Side-chain changes in a minibinder against ribose-5-phosphate isomerase

The target was ribose-5-phosphate isomerase, an enzyme of the pentose phosphate pathway, from a bilaterian animal; the sequence used may cover only one domain. Its site consisted of an exposed β-strand edge and a neighbouring hydrophobic patch, bordered by charged residues.

Target sequence: MLRQLAQSLPSSGFCIFTFPPIQIDLAIDGADEVDADLNLIKGGGGCLTQEKIVAGYASRFIVIADFRKDSNNLGDQWHKGIPIEVIPMAYVPVSRAVSQKFGGVVELRMAVNKAGPVVTDNGNFILDWKFDRVHKWSEVNTAIKMIPGVVDTGLFINMAERVYFGMQDGSVNMREKPFC

Starting binder, 75 residues: MKKKKKKKKIYIQLSSDFFEHPDPKNLKKIFKDIAKDISGYPVEVTVYVSGDADEKTKKKVIELLKLLLAMFKEK

Here is the predicted structure of the unmutated complex.
Amino acid sequence: MLRQLAQSLPSSGFCIFTFPPIQIDLAIDGADEVDADLNLIKGGGGCLTQEKIVAGYASRFIVIADFRKDSNNLGDQWHKGIPIEVIPMAYVPVSRAVSQKFGGVVELRMAVNKAGPVVTDNGNFILDWKFDRVHKWSEVNTAIKMIPGVVDTGLFINMAERVYFGMQDGSVNMREKPFC
Amino acid sequence: MKKKKKKKKIYIQLSSDFFEHPDPKNLKKIFKDIAKDISGYPVEVTVYVSGDADEKTKKKVIELLKLLLAMFKEK
């Protein structure tokens, strides 16, 4: 029964180091926060780079989130900051560059039950940028991604076509990009 | 008359927080609505689970897979 449900899940998990299937028609994922423009914060769980690769190569990207993730501005409810995945040797210069350019506080994410920083499945560190104001997220995301040593960010800009919010009473609220 | 439809490839990424929210009732409604977009197509679903898969997480993944099978296979 369960093997039939699994639809032949990857047998070994070796796909961590491989490109996802080239033909992804629909990717479905969660988010840590969604703003009024459908910009997302993701990467609270430390997997932002894989999540963005899948979302970016899928023909369609749909988000499912709890009602507490539905915000007007990023930072309204999610206070852990925007994750930035960095090559380990660059974590100090990237921290300094982000705080100097955009303000806020940048912190190296530390492991909870292990010594030292969090290490991603890609062998990298995560910086959490605790921004102190609302930014023009598309411009900021582009600027951060251009800093040497940055792999990617937890800002998912103009990627989600539709977000479903599960409401507390069991109903569903949906937002999608406006048509003009 | 109609030839075999192209298989739709669906990729579901599950973070550690996915199953704490939303409620299973919400998930059923949400996937039912999404299924309208791919109605009439054969589908291939890949579920990726990030982080450590403890027994609680495995149980939730199994529940999600049962839900998807019921929704795509039956209607």

At the start, the binder's first strand paired with the backbone of target D25, L26 and I28. Its first helix reached target I64, D66 and R68, while its second covered target I28, I62, I64, Y164 and V172. All structures and effects on binding described here were computed, and none was measured in a laboratory. Each step was made from the best design so far and compared with it.

Step 1. K8→Q + F31→W + I34→M was predicted to weaken binding and was discarded. Binder Q8 still lay against target D25. On the binder's second helix, W31 kept target I28 and I64, and M34 added target I64 to its earlier partners. The binder shifted, so the bulkier ring or longer methionine may have fitted the patch poorly.

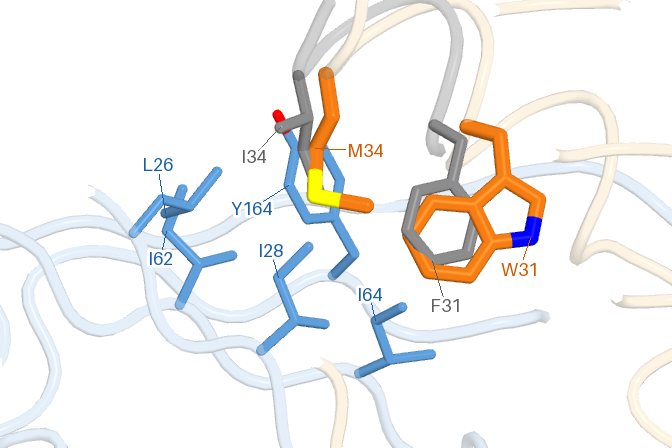
I34→M and F31→W, with old side chains in gray, new ones in orange, and target I28, I62, I64 and Y164 in blue. Throughout, dashed lines are the polar contacts of just the one model drawn; the text follows the consensus of the predictions, so the two can differ.

Step 2. K8→H + I12→V + N26→Q left predicted binding about the same and was not kept. Binder H8 only grazed target D25, while V12 still met target I28. Binder Q26 traded a backbone hydrogen bond with target G170 for one with M167 and reached V172, so gains and losses may have cancelled.

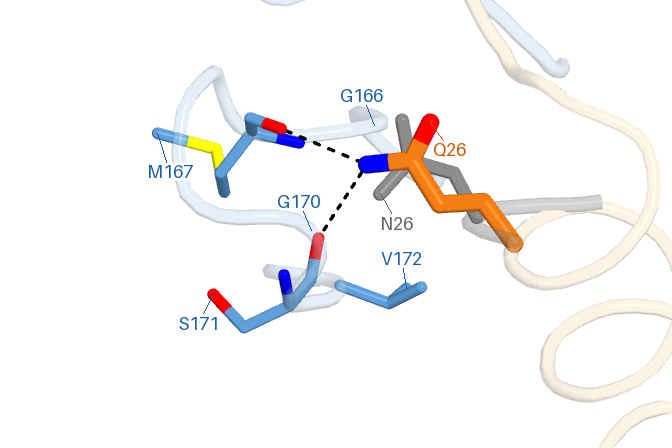
N26→Q beside target G166, M167, G170, S171 and V172.

Step 3. With Y11→W + D33→V + V47→K, the design was predicted to bind far worse and was dropped. Binder W11 gained packing with target F17, P20 and I24, but V33 lost the hydrogen bond to target Y164. Position 47, on the binder's second strand, had no lasting target contact in either form; a lysine there may have disturbed the binder's own fold.

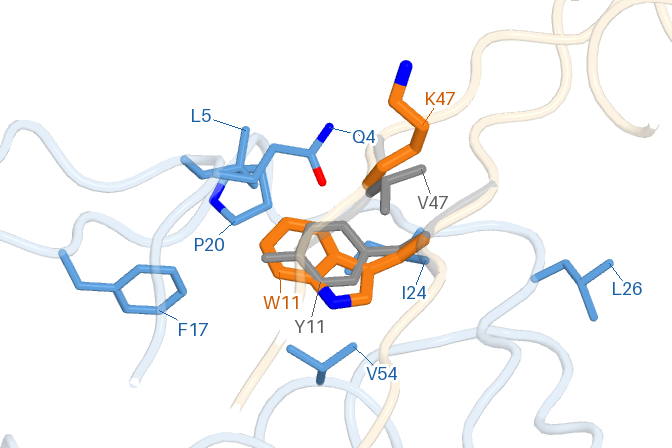
Y11→W and V47→K, shown with target F17, P20, I24 and V54.

Step 4. Y11→V + I34→L + K66→Y made little difference to predicted binding, and the starting design stayed. Binder V11 preserved the strand pairing, which uses backbone atoms, and L34 kept the isoleucine's hydrophobic partners. Y66, on the binder's third helix, reached target L2 without evident benefit.

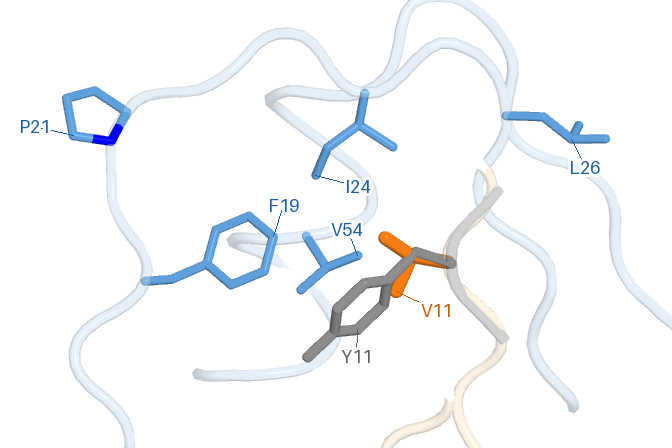
Y11→V near target I24, L26 and V54.

Step 5. K2→N + Q13→H + N26→T was predicted to strengthen binding, giving a new best design so far. On the binder's first strand, H13 kept the hydrogen bonds to target I28 and D29 but gave up target V54 and a bond to the E51 backbone. Binder T26 sat only loosely near target G170, and position 2 remained off the interface. As the binder shifted, its E20 formed a salt bridge with target K69 and replaced its D17 near the like-charged target D32. The new bridge may have helped, but no single change could be credited.

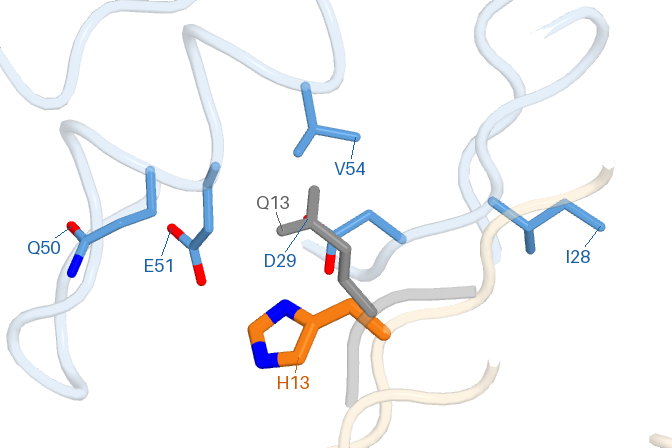
Q13→H beside target I28, D29, E51 and V54.

Step 6. Predicted binding held level with K7→L + I10→V + K29→L, which was set aside. Binder position 7 still only brushed target D25, and V10 stayed on target L26. Binder L29 kept target V172 but lost its hydrogen bond to the G170 backbone. Binder T26 gained a bond to that glycine, perhaps compensating.

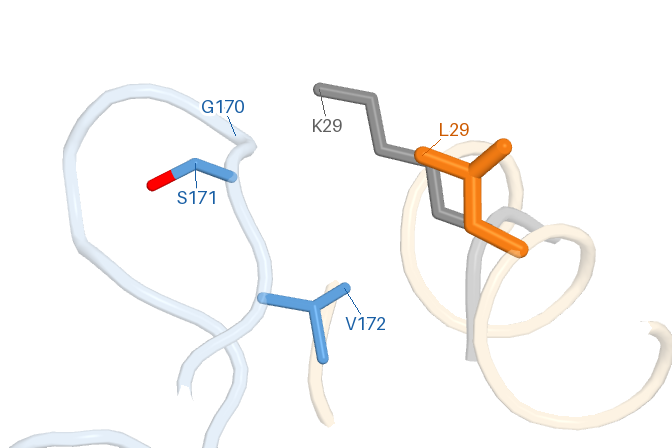
K29→L next to target G170, S171 and V172.

Step 7. The design with P22→V + D37→L + Y48→E was predicted to bind better, and these changes were carried forward. In a binder loop, V22 kept only target D66 from the proline's wider contacts. Binder L37 still lay against target R60, giving up salt bridges with R60 and R162 but also a possible repulsion from target E161. Binder E48 merely skimmed the target. In the shifted complex, binder D17 formed salt bridges with target R68 and K69, a plausible source of the gain despite the nearby target D66.

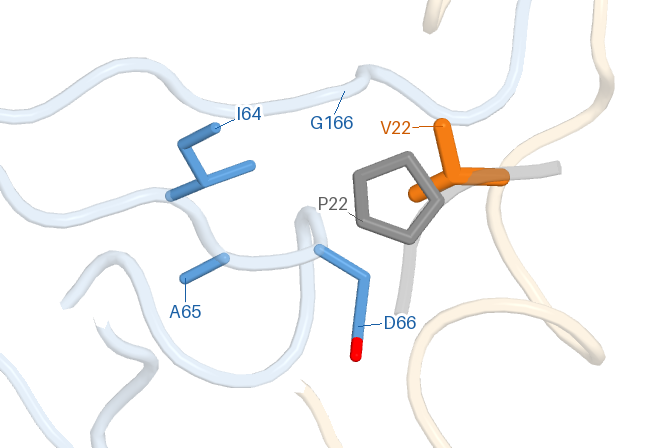
P22→V beside target I64, A65, D66 and G166.

Step 8. K9→L + Y11→V + V22→T was predicted to be about neutral and was not retained. Binder L9 added hydrophobic contact with target P20, I22 and I24, whereas V11 lost target V54 and binder T22 loosened from target D66. The backbone pairing survived both strand changes, which may explain the tolerance.

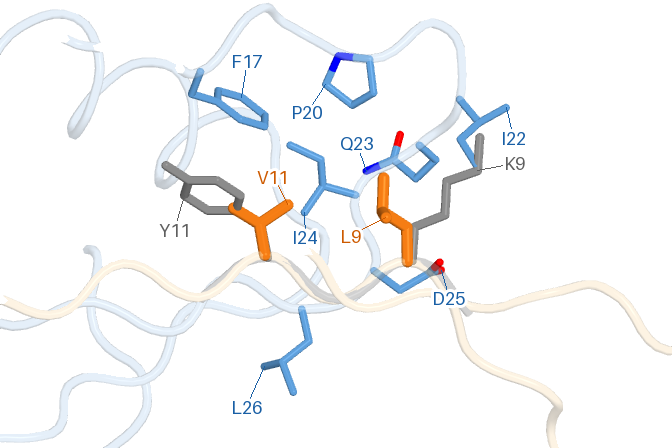
K9→L and Y11→V along target P20, I22, I24, D25 and L26.

Step 9. Weaker binding was predicted for F18→E + I34→L + E48→D, so it was discarded. On the binder's first helix, F18 had covered target I64 and A65. The glutamate found a salt bridge with target K42 but sat close to the acidic target D29, D32 and E51. Lost packing and repulsion seemed the likeliest causes, since binder L34 had been tolerated in step 4 and D48 gave up only faint contacts.

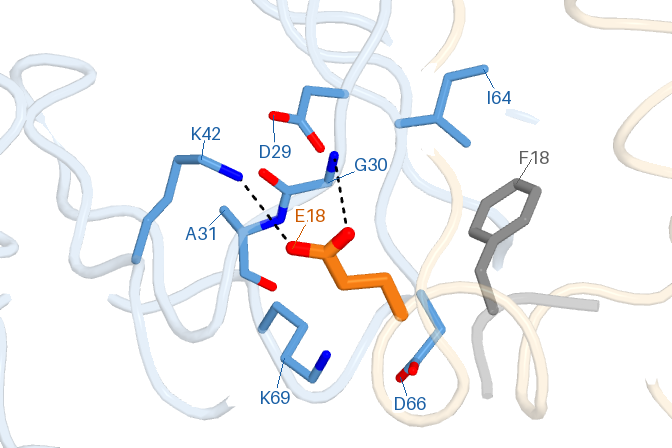
F18→E among target D29, G30, K42 and I64.

Step 10. L14→F + I30→L + D33→A was predicted to bind worse and was not kept. Binder F14 still met target I64, but binder L30 no longer did. Binder A33 could make neither the salt bridge to target R162 nor the hydrogen bond to Y164. Binder D17 also lost its bridges to target R68 and K69, and any of these losses could have mattered.

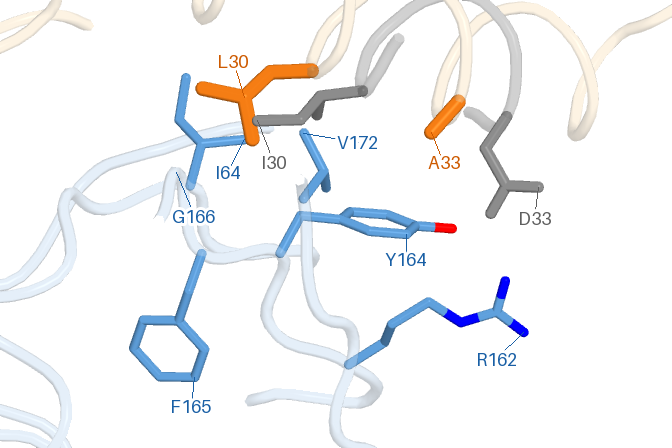
I30→L and D33→A facing target I64, R162, Y164 and V172.

Step 11. Y11→M + T46→M + E55→Q left predicted binding essentially unchanged, and the best design so far stood. Binder M11 exchanged target V54 for F17, binder M46 reached target T18, and binder position 55 stayed clear of the interface. These peripheral contacts appeared to add little.

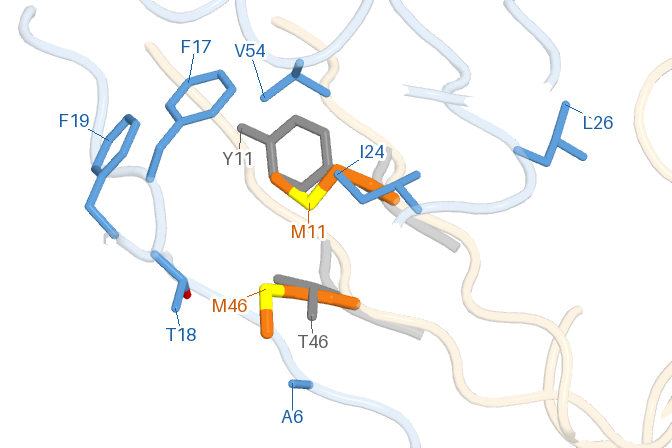
Y11→M and T46→M with target F17, T18, I24 and V54.

Step 12. I10→T + L14→Y + K29→R was predicted to weaken binding greatly and was dropped. Binder T10 set a polar group against target L26, and binder Y14 left target I64 to hover near D29. Binder R29 kept the bond to target G170 but lost V172. Each change plausibly eroded hydrophobic packing, and binder D17 also lost its bridge to target R68.

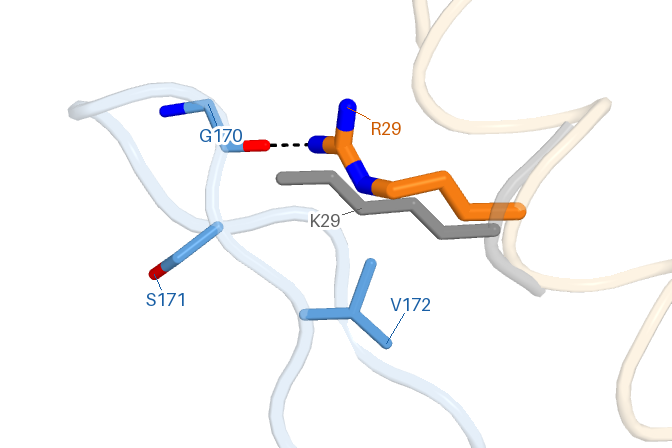
K29→R next to target G170, S171 and V172.

Step 13. With H21→R + L37→H + I38→Y, the design was predicted to bind about as well, and it was not adopted. Binder R21 stayed on target D66 and R68 but replaced a hydrogen bond to R68 with a like-charge approach. Binder H37 loosened from target R60, and binder D17 and D33 lost their salt bridges. New packing of binder Y38 against target L26 may have compensated, though the contacts did not fully explain the result.

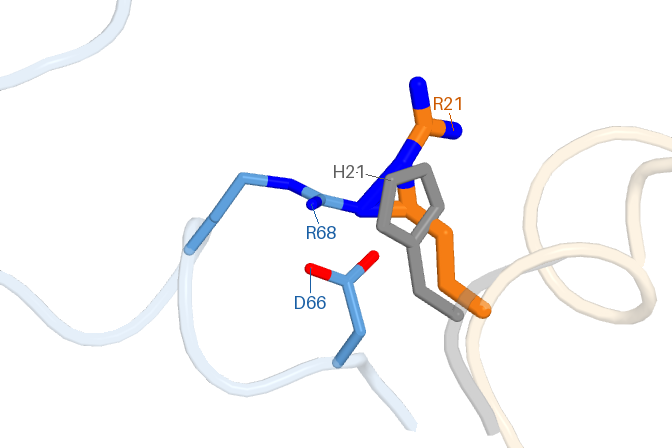
H21→R beside target D66 and R68.

Step 14. K9→H + T46→V + E48→L had no clear effect on predicted binding and was set aside. Binder H9 kept its backbone bonds and added target I22, while binder V46 and L48 reached target F17 and A6, respectively. Extra contact outside the central patch again brought no evident gain.

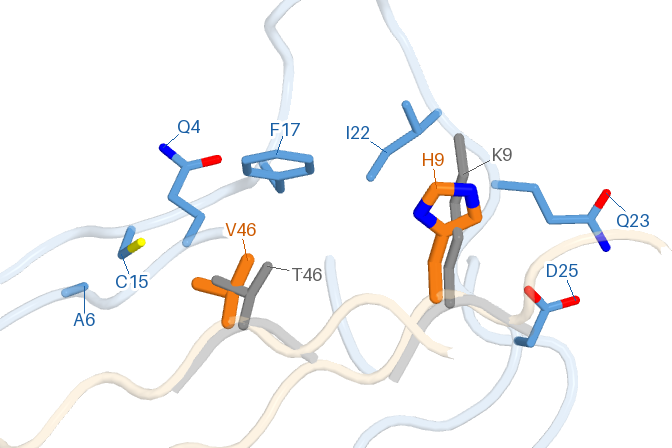
K9→H and T46→V with target A6, F17, I22 and D25.

Step 15. I12→V + I34→S + E48→R was predicted to weaken binding and was discarded. Binder V12 still met target I28, as in step 2, and binder R48 only grazed target C47. The small, polar S34 of the binder kept target Y164 but lost I28, probably leaving the hydrophobic patch underfilled.

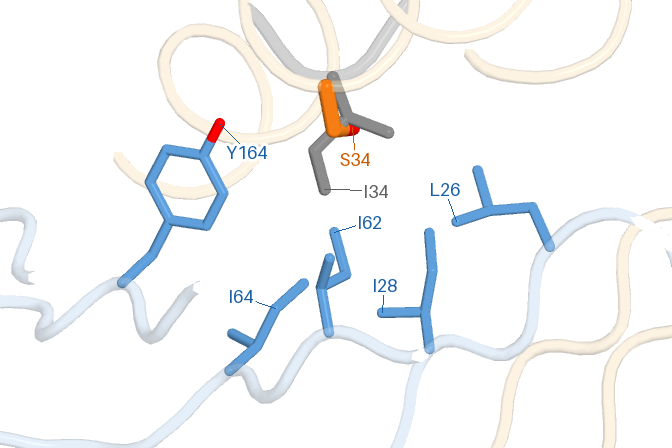
I34→S facing target I28, I62, I64 and Y164.

Step 16. Predicted binding was much the same after I10→L + F18→V + L37→Y, which was not kept. Binder L10 added target I28, and binder Y37 added packing with target I62 and R162 and a hydrogen bond to the latter. These gains may have offset the retreat of the smaller binder V18 from target I64 and A65.

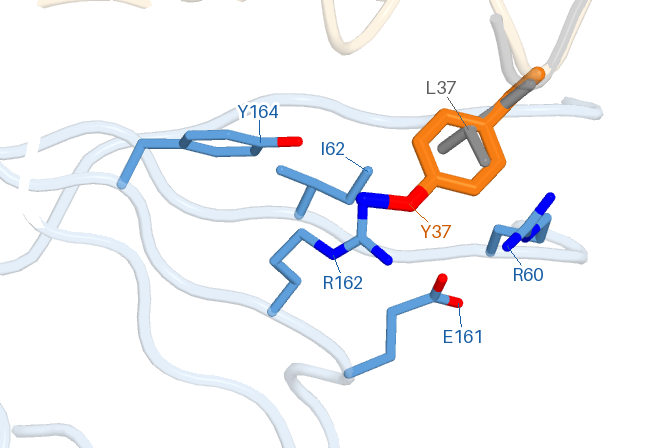
L37→Y beside target R60, I62, E161 and R162.

The best design overall came from step 7 and carried K2→N + Q13→H + P22→V + N26→T + D37→L + Y48→E. It was predicted to bind far better than the start, and its interface was modelled with confidence.

Final binder: MNKKKKKKKIYIHLSSDFFEHVDPKTLKKIFKDIAKLISGYPVEVTVEVSGDADEKTKKKVIELLKLLLAMFKEK

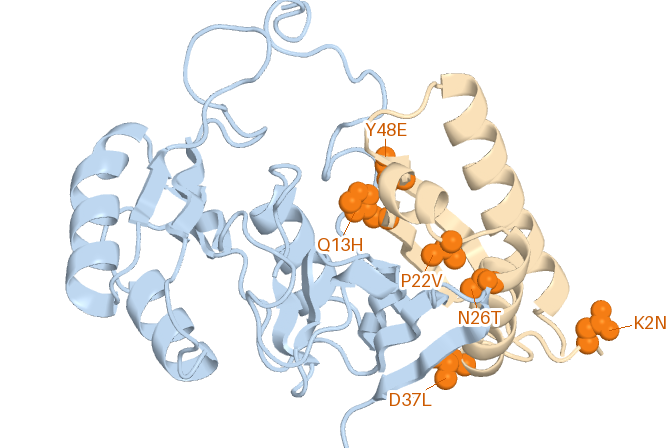
The final complex, with the target in pale blue, the binder in pale orange, and side chains that differ from the start as orange spheres.

The predictions favored a binder whose strand residues 9, 11 and 13 paired with target D25, L26 and I28, with binder H13 also bonding to target D29. Several side chains were tolerated at binder positions 9 and 11. Over the patch formed by target L26, I28, I64, Y164 and V172, the predictions favored fitted hydrophobic binder residues: aliphatic at 10, 12, 14, 30 and 34, and phenylalanine at 18 and 31. At the rim, the preferred design set binder D17 by target R68 and K69, binder D33 by target R162 and Y164, and binder L37 on target R60, although the salt bridges did not appear indispensable.

Because changes came in groups, the warnings remained inferences. Predicted binding fell in designs with polar residues at binder positions 10 or 34, an acid at 18, larger aromatics at 11, 14 or 31, a nonpolar residue at 33, or lysine at 47. Overall, the predictions favored keeping the central patch well packed over adding contacts at its outskirts.